Researcher: An aspartate sits in a short loop between two strands at this site. What protein is it part of, and what binder do we start with?

Modeller: The target is an angio-associated migratory cell-like protein from a fungus of uncertain classification, possibly just one domain of it. The binder is a nanobody, and both chains are numbered sequentially as shown. Every structure and every change in binding here comes from prediction, not measurement.

Researcher: Here are the sequences.

Target: MPLAATGSVDGSIAIWDVSTLRLRHAVSHDDAVTKLQWHANTPLFTSVSADRTVRCWDGRTGAMRLQRSGHQDTILDLAVSRDGTRIVTASDDGTCLVFKGVEP

Starting nanobody: QVQLQESGGGLVQPGGSLRLSCAASGRGFSRWNLGWFRQAPGKGREFVASINGSGGSTDYTDSVKGRFTISRDNAKNTMYLQMNNLKPEDTATYYCARIVAGVTVYTEATVTHWGQGTQVTVSS

In silico complex, binder last:
């Protein structure tokens, strides 16, 4: 899948076709996007935000596949397991959480 | 949750003026890139004007330059389009839109949120 995703401090996420450099989809969080990561060998990516949510997106369609809440402050970092079933996050609330991700 | 609601459309004679408003809800309005698109019957939505978060950078499609002015009031979470010297070809449904950051070409695909639209009809 020749897709790329870019997140912004205004909370918007652009999904690009790398081969044509054309924008395919525009999606968003409700506050700054702090990190995003593609799930290995899939068209899915997960983003985290100052809005304290974790969102997983289908890069082909722009559809949100899941949203997870639980952090009390900005989420700063994330890691997605190789099979996409676990998402680990770190937050300014002083905690790390493990969320259930999207089943393969 | 981001919501956008247009107002100010109507019927006007050629040469007349209208001012459209877009009331927004949601955190971070002052950081959003915003714009207006319009859709004539049987056509896709086309870009009209854009404005960045501070209001210091604006852009317009060629057919409206010098006649339309986009502006925003971040204290009121509201964006405006002042439309002067209206022509029959300006007849369309006008949509306010939140535009993804980092684009220089404005299409429907660059929009994260749409308003419901307001009708502008220019007819004698």
């Amino acid at each position: 899948m020749p897709l790329a995703a870019t997140g912004s401090v205004d909370g918007s996420i652009a999904i690009w076709d790398v081969s044509t450099l054309r924008l395919r989809h525009a999606v968003s969080h409700d506050d700054a996007v702090t990190k995003l990561q593609w799930h290995a060998n899939t068209p899915l990516f997960t983003s985290v935000s100052a809005d304290r949510t974790v969102r997983c997106w289908d890069g082909r369609t722009g559809a949100m596949r899941l949203q997870r809440s639980g952090h009390q402050d900005t989420i700063l970092d994330l890691a997605v397991s190789r099979d996409g079933t676990r998402i680990v996050t770190a937050s300014d609330d002083g905690t790390c959480l493990v969320f259930k991700g999207v089943e393969p | 949750q981001v919501q956008l609601q247009e107002s100010g459309g109507g019927l006007v004679q050629p040469g007349g003026s209208l001012r459209l408003s877009c009331a927004a809800s949601g955190r971070g309005f002052s950081r959003w890139n915003l714009g207006w698109f319009r859709q004539a019957p049987g056509k896709g939505r086309e870009f009209v004007a854009s404005i960045n978060g501070s209001g210091g950078s604006t852009d317009y499609t060629d057919s409206v330059k010098g006649r339309f002015t986009i502006s925003r009031d971040n204290a009121k979470n509201t964006m405006y389009l002042q439309m002067n010297n209206l022509k029959p070809e300006d007849t369309a449904t006008y949509y306010c839109a939140r535009i993804v950051a980092g684009v220089t070409v404005y299409t429907e695909a660059t929009v994260t949120h749409w308003g419901q639209g307001t009708q502008v009809t220019v007819s004698s």

How do they meet?

Modeller: The aspartate is target D10. Binder R31, in CDR1, rests against it, hydrogen bonds to the backbone of target V9 and, like binder R27, forms a salt bridge with target D31. In CDR3, R98 hydrogen bonds to the D10 backbone, and the A101 backbone bonds to target S12. Binder V100 lies on target strand residues S12, I13, A14 and A26, and binder T112 on A26 and V27. Each trial is compared with the template, the best design so far.

Researcher: What does V100P do in CDR3?

Modeller: It is computed to be strongly unfavorable. Valine covers target S12, I13, A14 and A26, but with proline the nanobody has no reliable placement. Proline restricts the backbone and removes its NH, which may disturb both this packing and the neighboring A101 bond.

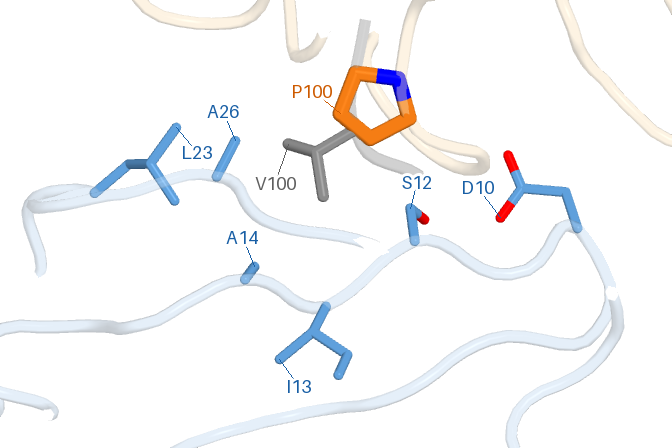
V100P near target S12, I13, A14 and A26, with the old side chain gray, the new one orange and target residues blue. Throughout, dashed lines are the polar contacts of just the one model drawn; only those that persist from model to model count as bonds in the text.

Researcher: And T110V, further along that loop?

Modeller: That mutation is also computed to be very unfavorable. Threonine only grazes target L23 and A26, yet exchanging its hydroxyl for a methyl leaves the binding mode uncertain. Such light contacts do not explain the size of the loss.

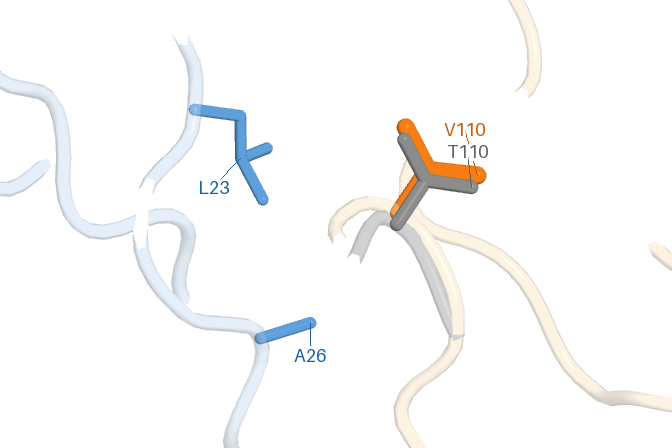
T110V overlaid on the template's pose, beside target L23 and A26.

Researcher: What about I99N with V100W, both in CDR3?

Modeller: The pair is computed to be highly unfavorable. I99 hardly reaches target D10, while V100 sits directly on the strands, and the variant has no dependable pose. Tryptophan may be too large for the valine's place, though the polar asparagine could also unsettle the loop.

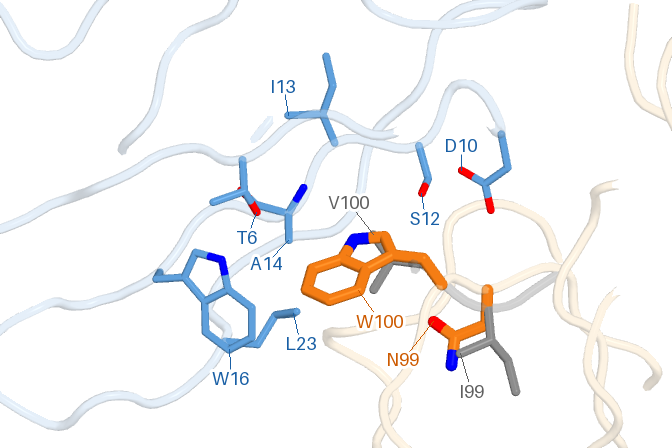
V100W and I99N overlaid on the template's pose, near target D10, S12, A14 and W16.

Researcher: How does T112V fare, near the end of CDR3?

Modeller: It is computed to be favorable and becomes the template. Threonine lies against target A26 and V27, and valine against A26 and S28. The two have nearly the same shape, so a compact, fully nonpolar side chain plausibly suits this stretch of strand better.

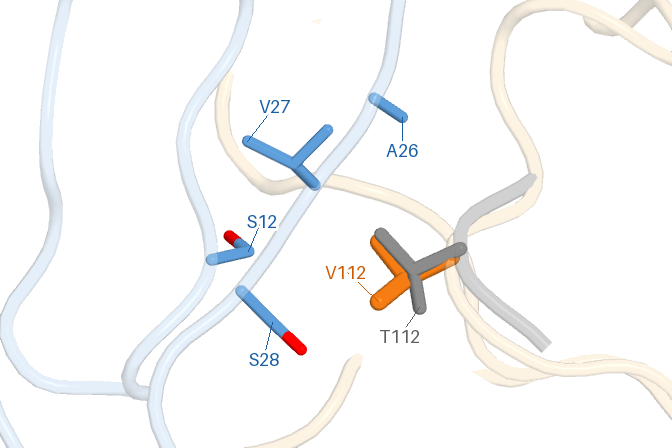
T112V beside target S12, A26, V27 and S28.

Researcher: Suppose CDR3 takes two glutamates, R98E and G102E?

Modeller: Together they are computed to be strongly unfavorable. In the template, R98 bonds to the backbone of target D10 and G102 brushes target W16, but the variant cannot be placed with confidence. Glutamate cannot donate the arginine's hydrogen bond, and the acidic site may repel it. Either mutation could be responsible.

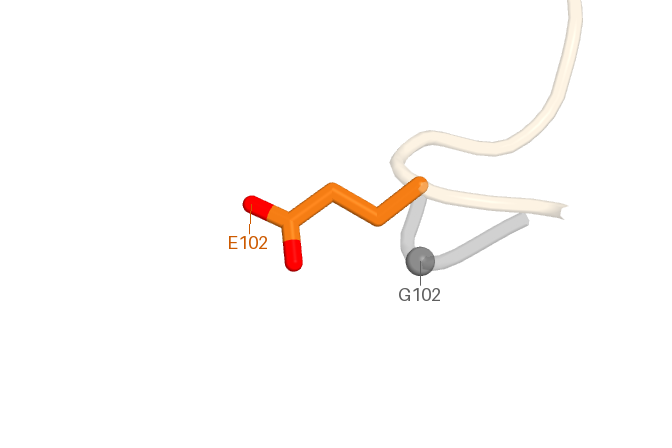
G102E overlaid on the template's pose, with no target residue near enough to be drawn.

Researcher: What happens with W32M in CDR1, plus V100L and V112F?

Modeller: A heavily unfavorable change is computed. In this template, W32 leans on target D10 and bonds to its backbone, V100 covers S12, A14 and A26, and V112 meets A26 and S28. No convincing pose remains. Methionine lacks tryptophan's NH, and two enlarged side chains may crowd the strands, but these effects cannot be separated.

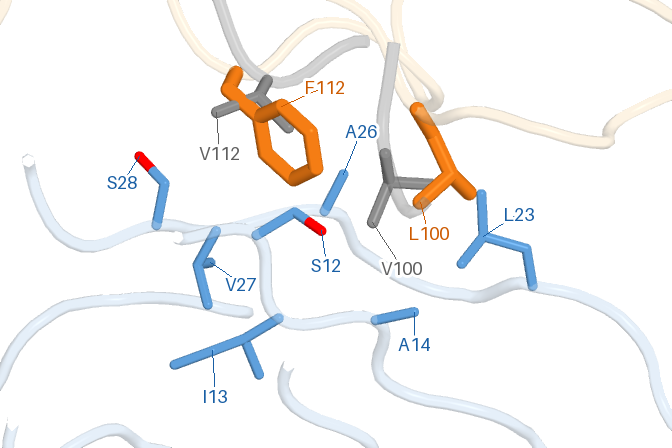
V112F and V100L near target S12, A14, A26 and S28.

Researcher: And R98S, G102M and H113L, all in CDR3?

Modeller: That set is computed to be very unfavorable, with no settled pose. G102 and H113 have only glancing contacts, with target W16 and S28 respectively. Serine is probably too short to make the R98 bond to target D10, although the other two mutations may contribute.

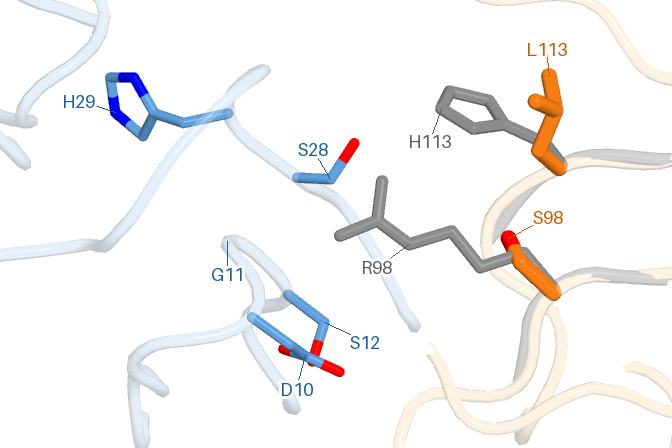
R98S and H113L overlaid on the template's pose, near target D10, S12, S28 and H29.

Researcher: What does A109P do in the same loop?

Modeller: It is computed to be about neutral, so the template stays. Alanine and proline both skim target L23, R24, H25 and A26. The loop apparently accommodates the ring without gaining a contact.

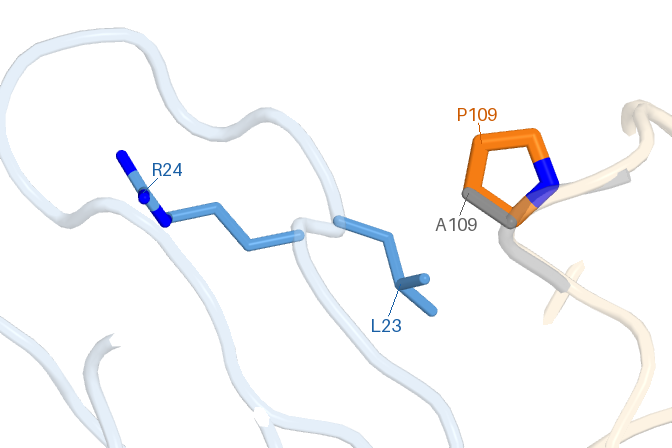
A109P beside target L23 and R24.

Researcher: What if A109P comes with T110S, and with G56S in CDR2?

Modeller: The three are computed to be favorable, and all enter the template. P109 now makes a backbone-to-backbone hydrogen bond with target A26, presumably through its carbonyl. S110 grazes target L23 and A26 as threonine does, and position 56 has no lasting target contact either way. Since proline alone is neutral, at least one serine seems to matter, perhaps by letting the loop settle against the strand.

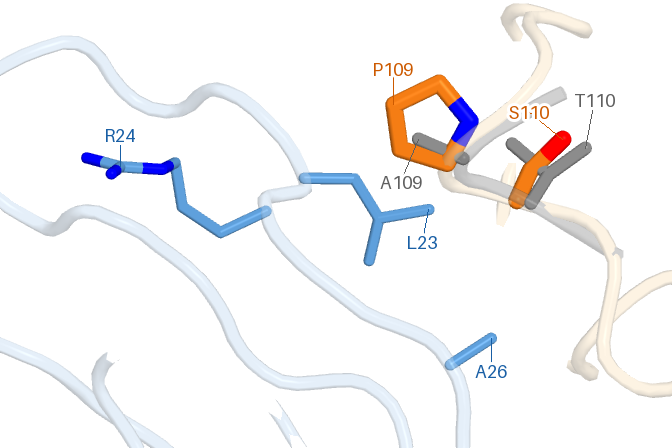
A109P and T110S beside target L23, R24 and A26.

Researcher: How about L34M in CDR1 with S110A?

Modeller: This pair is computed to be favorable too, giving a new template. Position 34 makes no consistent target contact before or after, and A110 keeps the faint touch on target L23 and A26. The gain appears next door, where P109 now rests on target R24. A smaller residue at 110 may help the loop approach, but methionine could act from within the fold.

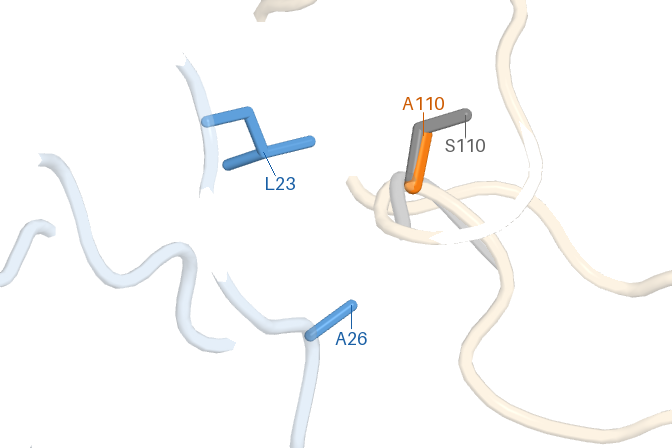
S110A beside target L23 and A26.

Researcher: What comes of replacing two arginines, with R31G and R98H?

Modeller: The result is computed to be strongly unfavorable. G31 loses the salt bridge to target D31 and scarcely meets D10. R98 in this template has both a backbone bond and a salt bridge with target D10, whereas H98 offers only a hydrogen bond. Binder W32 gains packing on D10, but P109 loses it on R24. Giving up two positive charges at an acidic site is a likely cause.

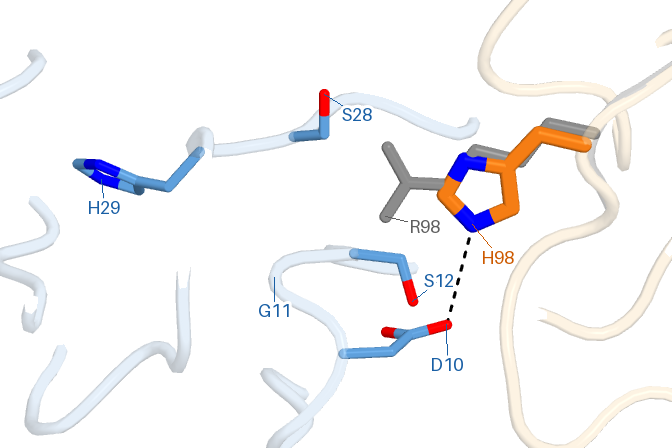
R98H near target D10, G11, S12, S28 and H29.

Researcher: And R98Y, A101R and P109W together in CDR3?

Modeller: They are computed to be highly unfavorable, and the pose becomes unreliable. All three replace contacting residues: R98 at target D10, A101 at S12, and P109 at R24 and A26. Tyrosine has no charge for the salt bridge, and the bulk at 101 and 109 may keep the backbones apart.

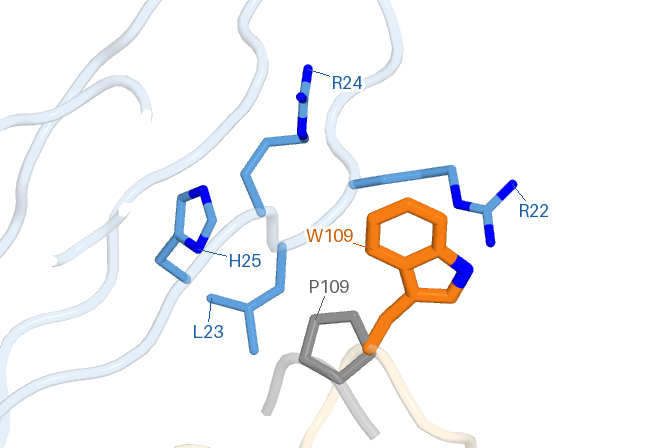
P109W near target R22, L23, R24 and H25.

Researcher: What about R98L with A110Y?

Modeller: Again the computed effect is very unfavorable, with no trustworthy placement. Leucine can make neither of the arginine's polar contacts with target D10. Tyrosine puts a large ring where alanine just reaches target L23 and A26. Either could account for the loss.

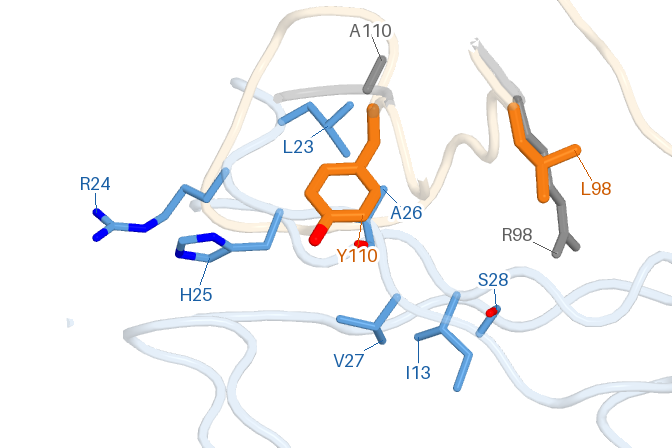
R98L and A110Y overlaid on the template's pose, near target L23, A26 and S28.

Researcher: How do R31F in CDR1 and V103Y in CDR3 fare?

Modeller: The combination is computed to be severely unfavorable. R31 lies on target D10 and pairs with D31, while V103 sits against target W16; the variant has no clear pose. Phenylalanine cannot form the salt bridge, and tyrosine may fit poorly beside the tryptophan, so the cause stays open.

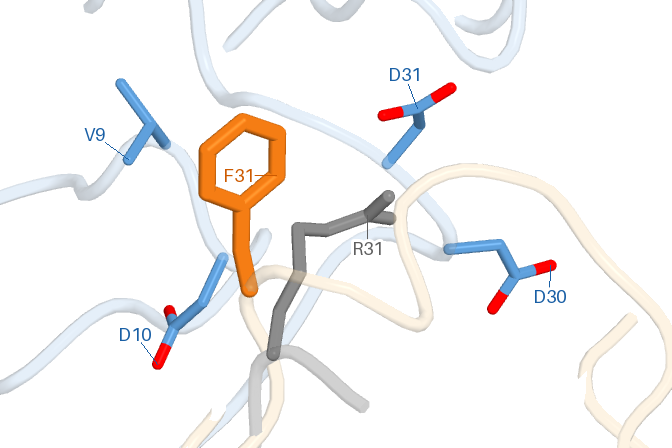
R31F near target V9, D10, D30 and D31.

Researcher: What does V112M do by itself?

Modeller: It is computed to be strongly unfavorable. In this template, valine lightly touches target S12, A26, V27 and S28. Methionine presses more firmly on S12 and S28, but P109 loses its packing on target R24. The longer side chain may shift the loop, so closer contact at one position need not improve the whole interface.

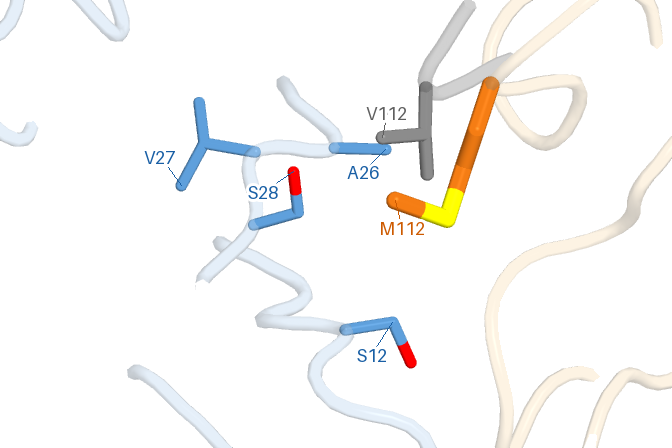
V112M beside target S12, A26, V27 and S28.

Researcher: And G102Y alone?

Modeller: This single mutation is computed to be very unfavorable. Glycine only brushes target W16, yet tyrosine leaves no credible pose. The loop may need glycine's backbone freedom, or there may be little room for a side chain. That could also contribute to the losses in the trials containing G102E and G102M.

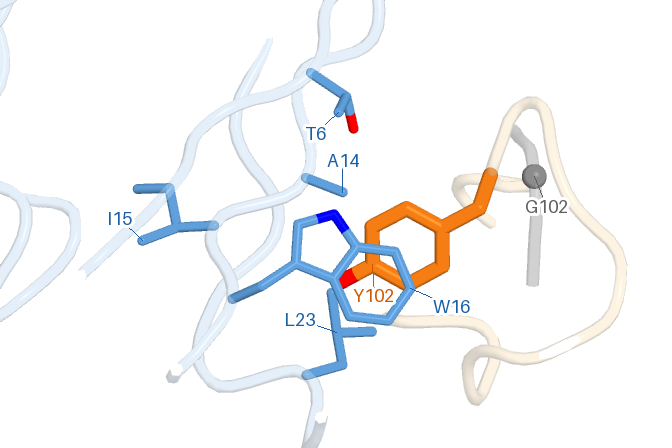
G102Y overlaid on the template's pose, near target A14, I15, W16 and L23.

Researcher: What about R98E with V112I?

Modeller: A large unfavorable effect is computed, and the placement is uncertain. Glutamate replaces the salt-bridge partner of target D10 with a like charge, while isoleucine adds one carbon near target A26 and S28. Charge reversal is the likelier cause, though isoleucine is not tested separately.

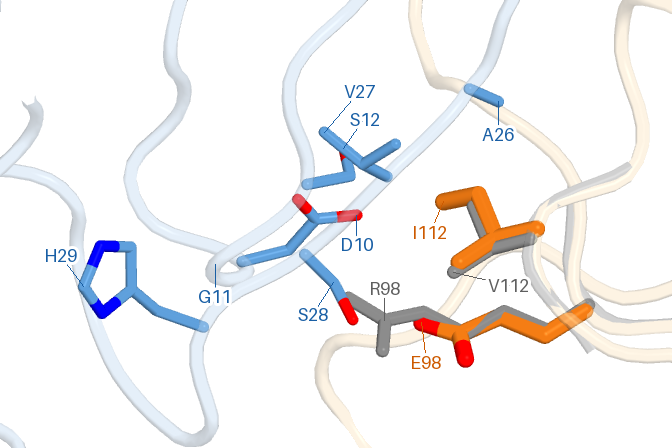
R98E and V112I overlaid on the template's pose, near target D10, S12, A26 and S28.

Researcher: And two prolines, V100P and A110P?

Modeller: They are computed to be strongly unfavorable, with no reliable pose. V100 covers target S12, A14 and A26, and A110 skims L23 and A26. V100P alone is very unfavorable in the starting design, so this says little about proline at 110.

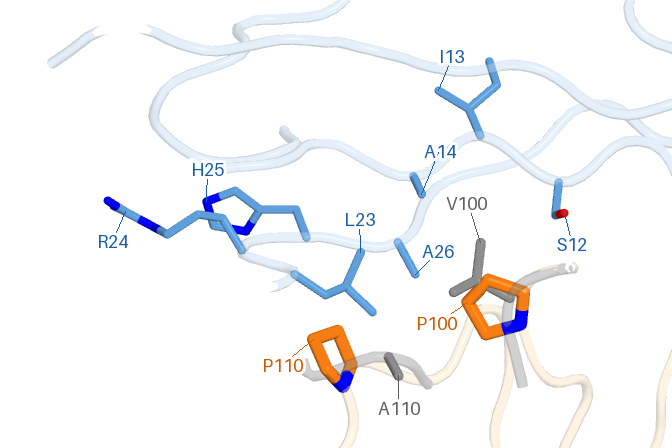
V100P and A110P near target S12, A14, L23 and A26.

Researcher: Which design comes out best overall?

Modeller: The template carrying L34M, G56S, A109P, T110A and T112V. Its predicted binding is far better than that of the start, with moderate confidence in the interface.

Final nanobody: QVQLQESGGGLVQPGGSLRLSCAASGRGFSRWNMGWFRQAPGKGREFVASINGSGSSTDYTDSVKGRFTISRDNAKNTMYLQMNNLKPEDTATYYCARIVAGVTVYTEPAVVHWGQGTQVTVSS

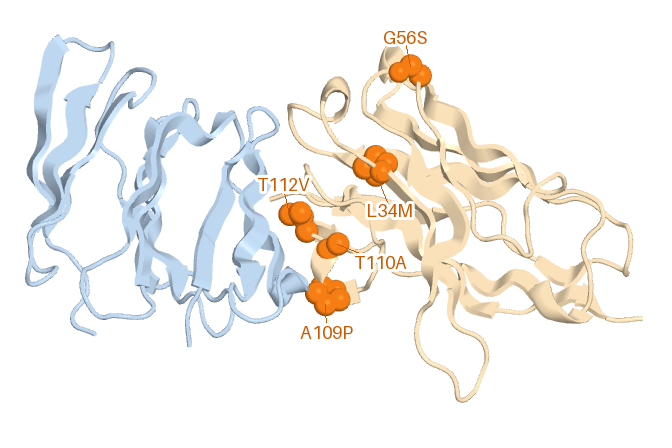
The whole final complex, with the target pale blue, the binder pale orange and side chains that differ from the start as orange spheres.

Researcher: So what does this target want from a binder?

Modeller: The predictions favor positive charge at the acidic loops, with binder R31 pairing with target D31 and binder R98 with target D10. Every variant replacing either arginine fares much worse, though always with other mutations present.

Along the strands, they favor compact side chains and backbone hydrogen bonds. Binder V100 covers target S12, A14 and A26, A101 bonds to S12, V103 rests on W16, and P109 lies on R24 while bonding to A26. Valine is preferred at 112 and glycine at 102, and the best design has alanine at 110.

The clearest things to avoid are proline at 100, tyrosine at 102, valine at 110 and methionine at 112, each computed to be very unfavorable alone. The combined trials also argue, less directly, against acidic or bulky replacements in CDR3.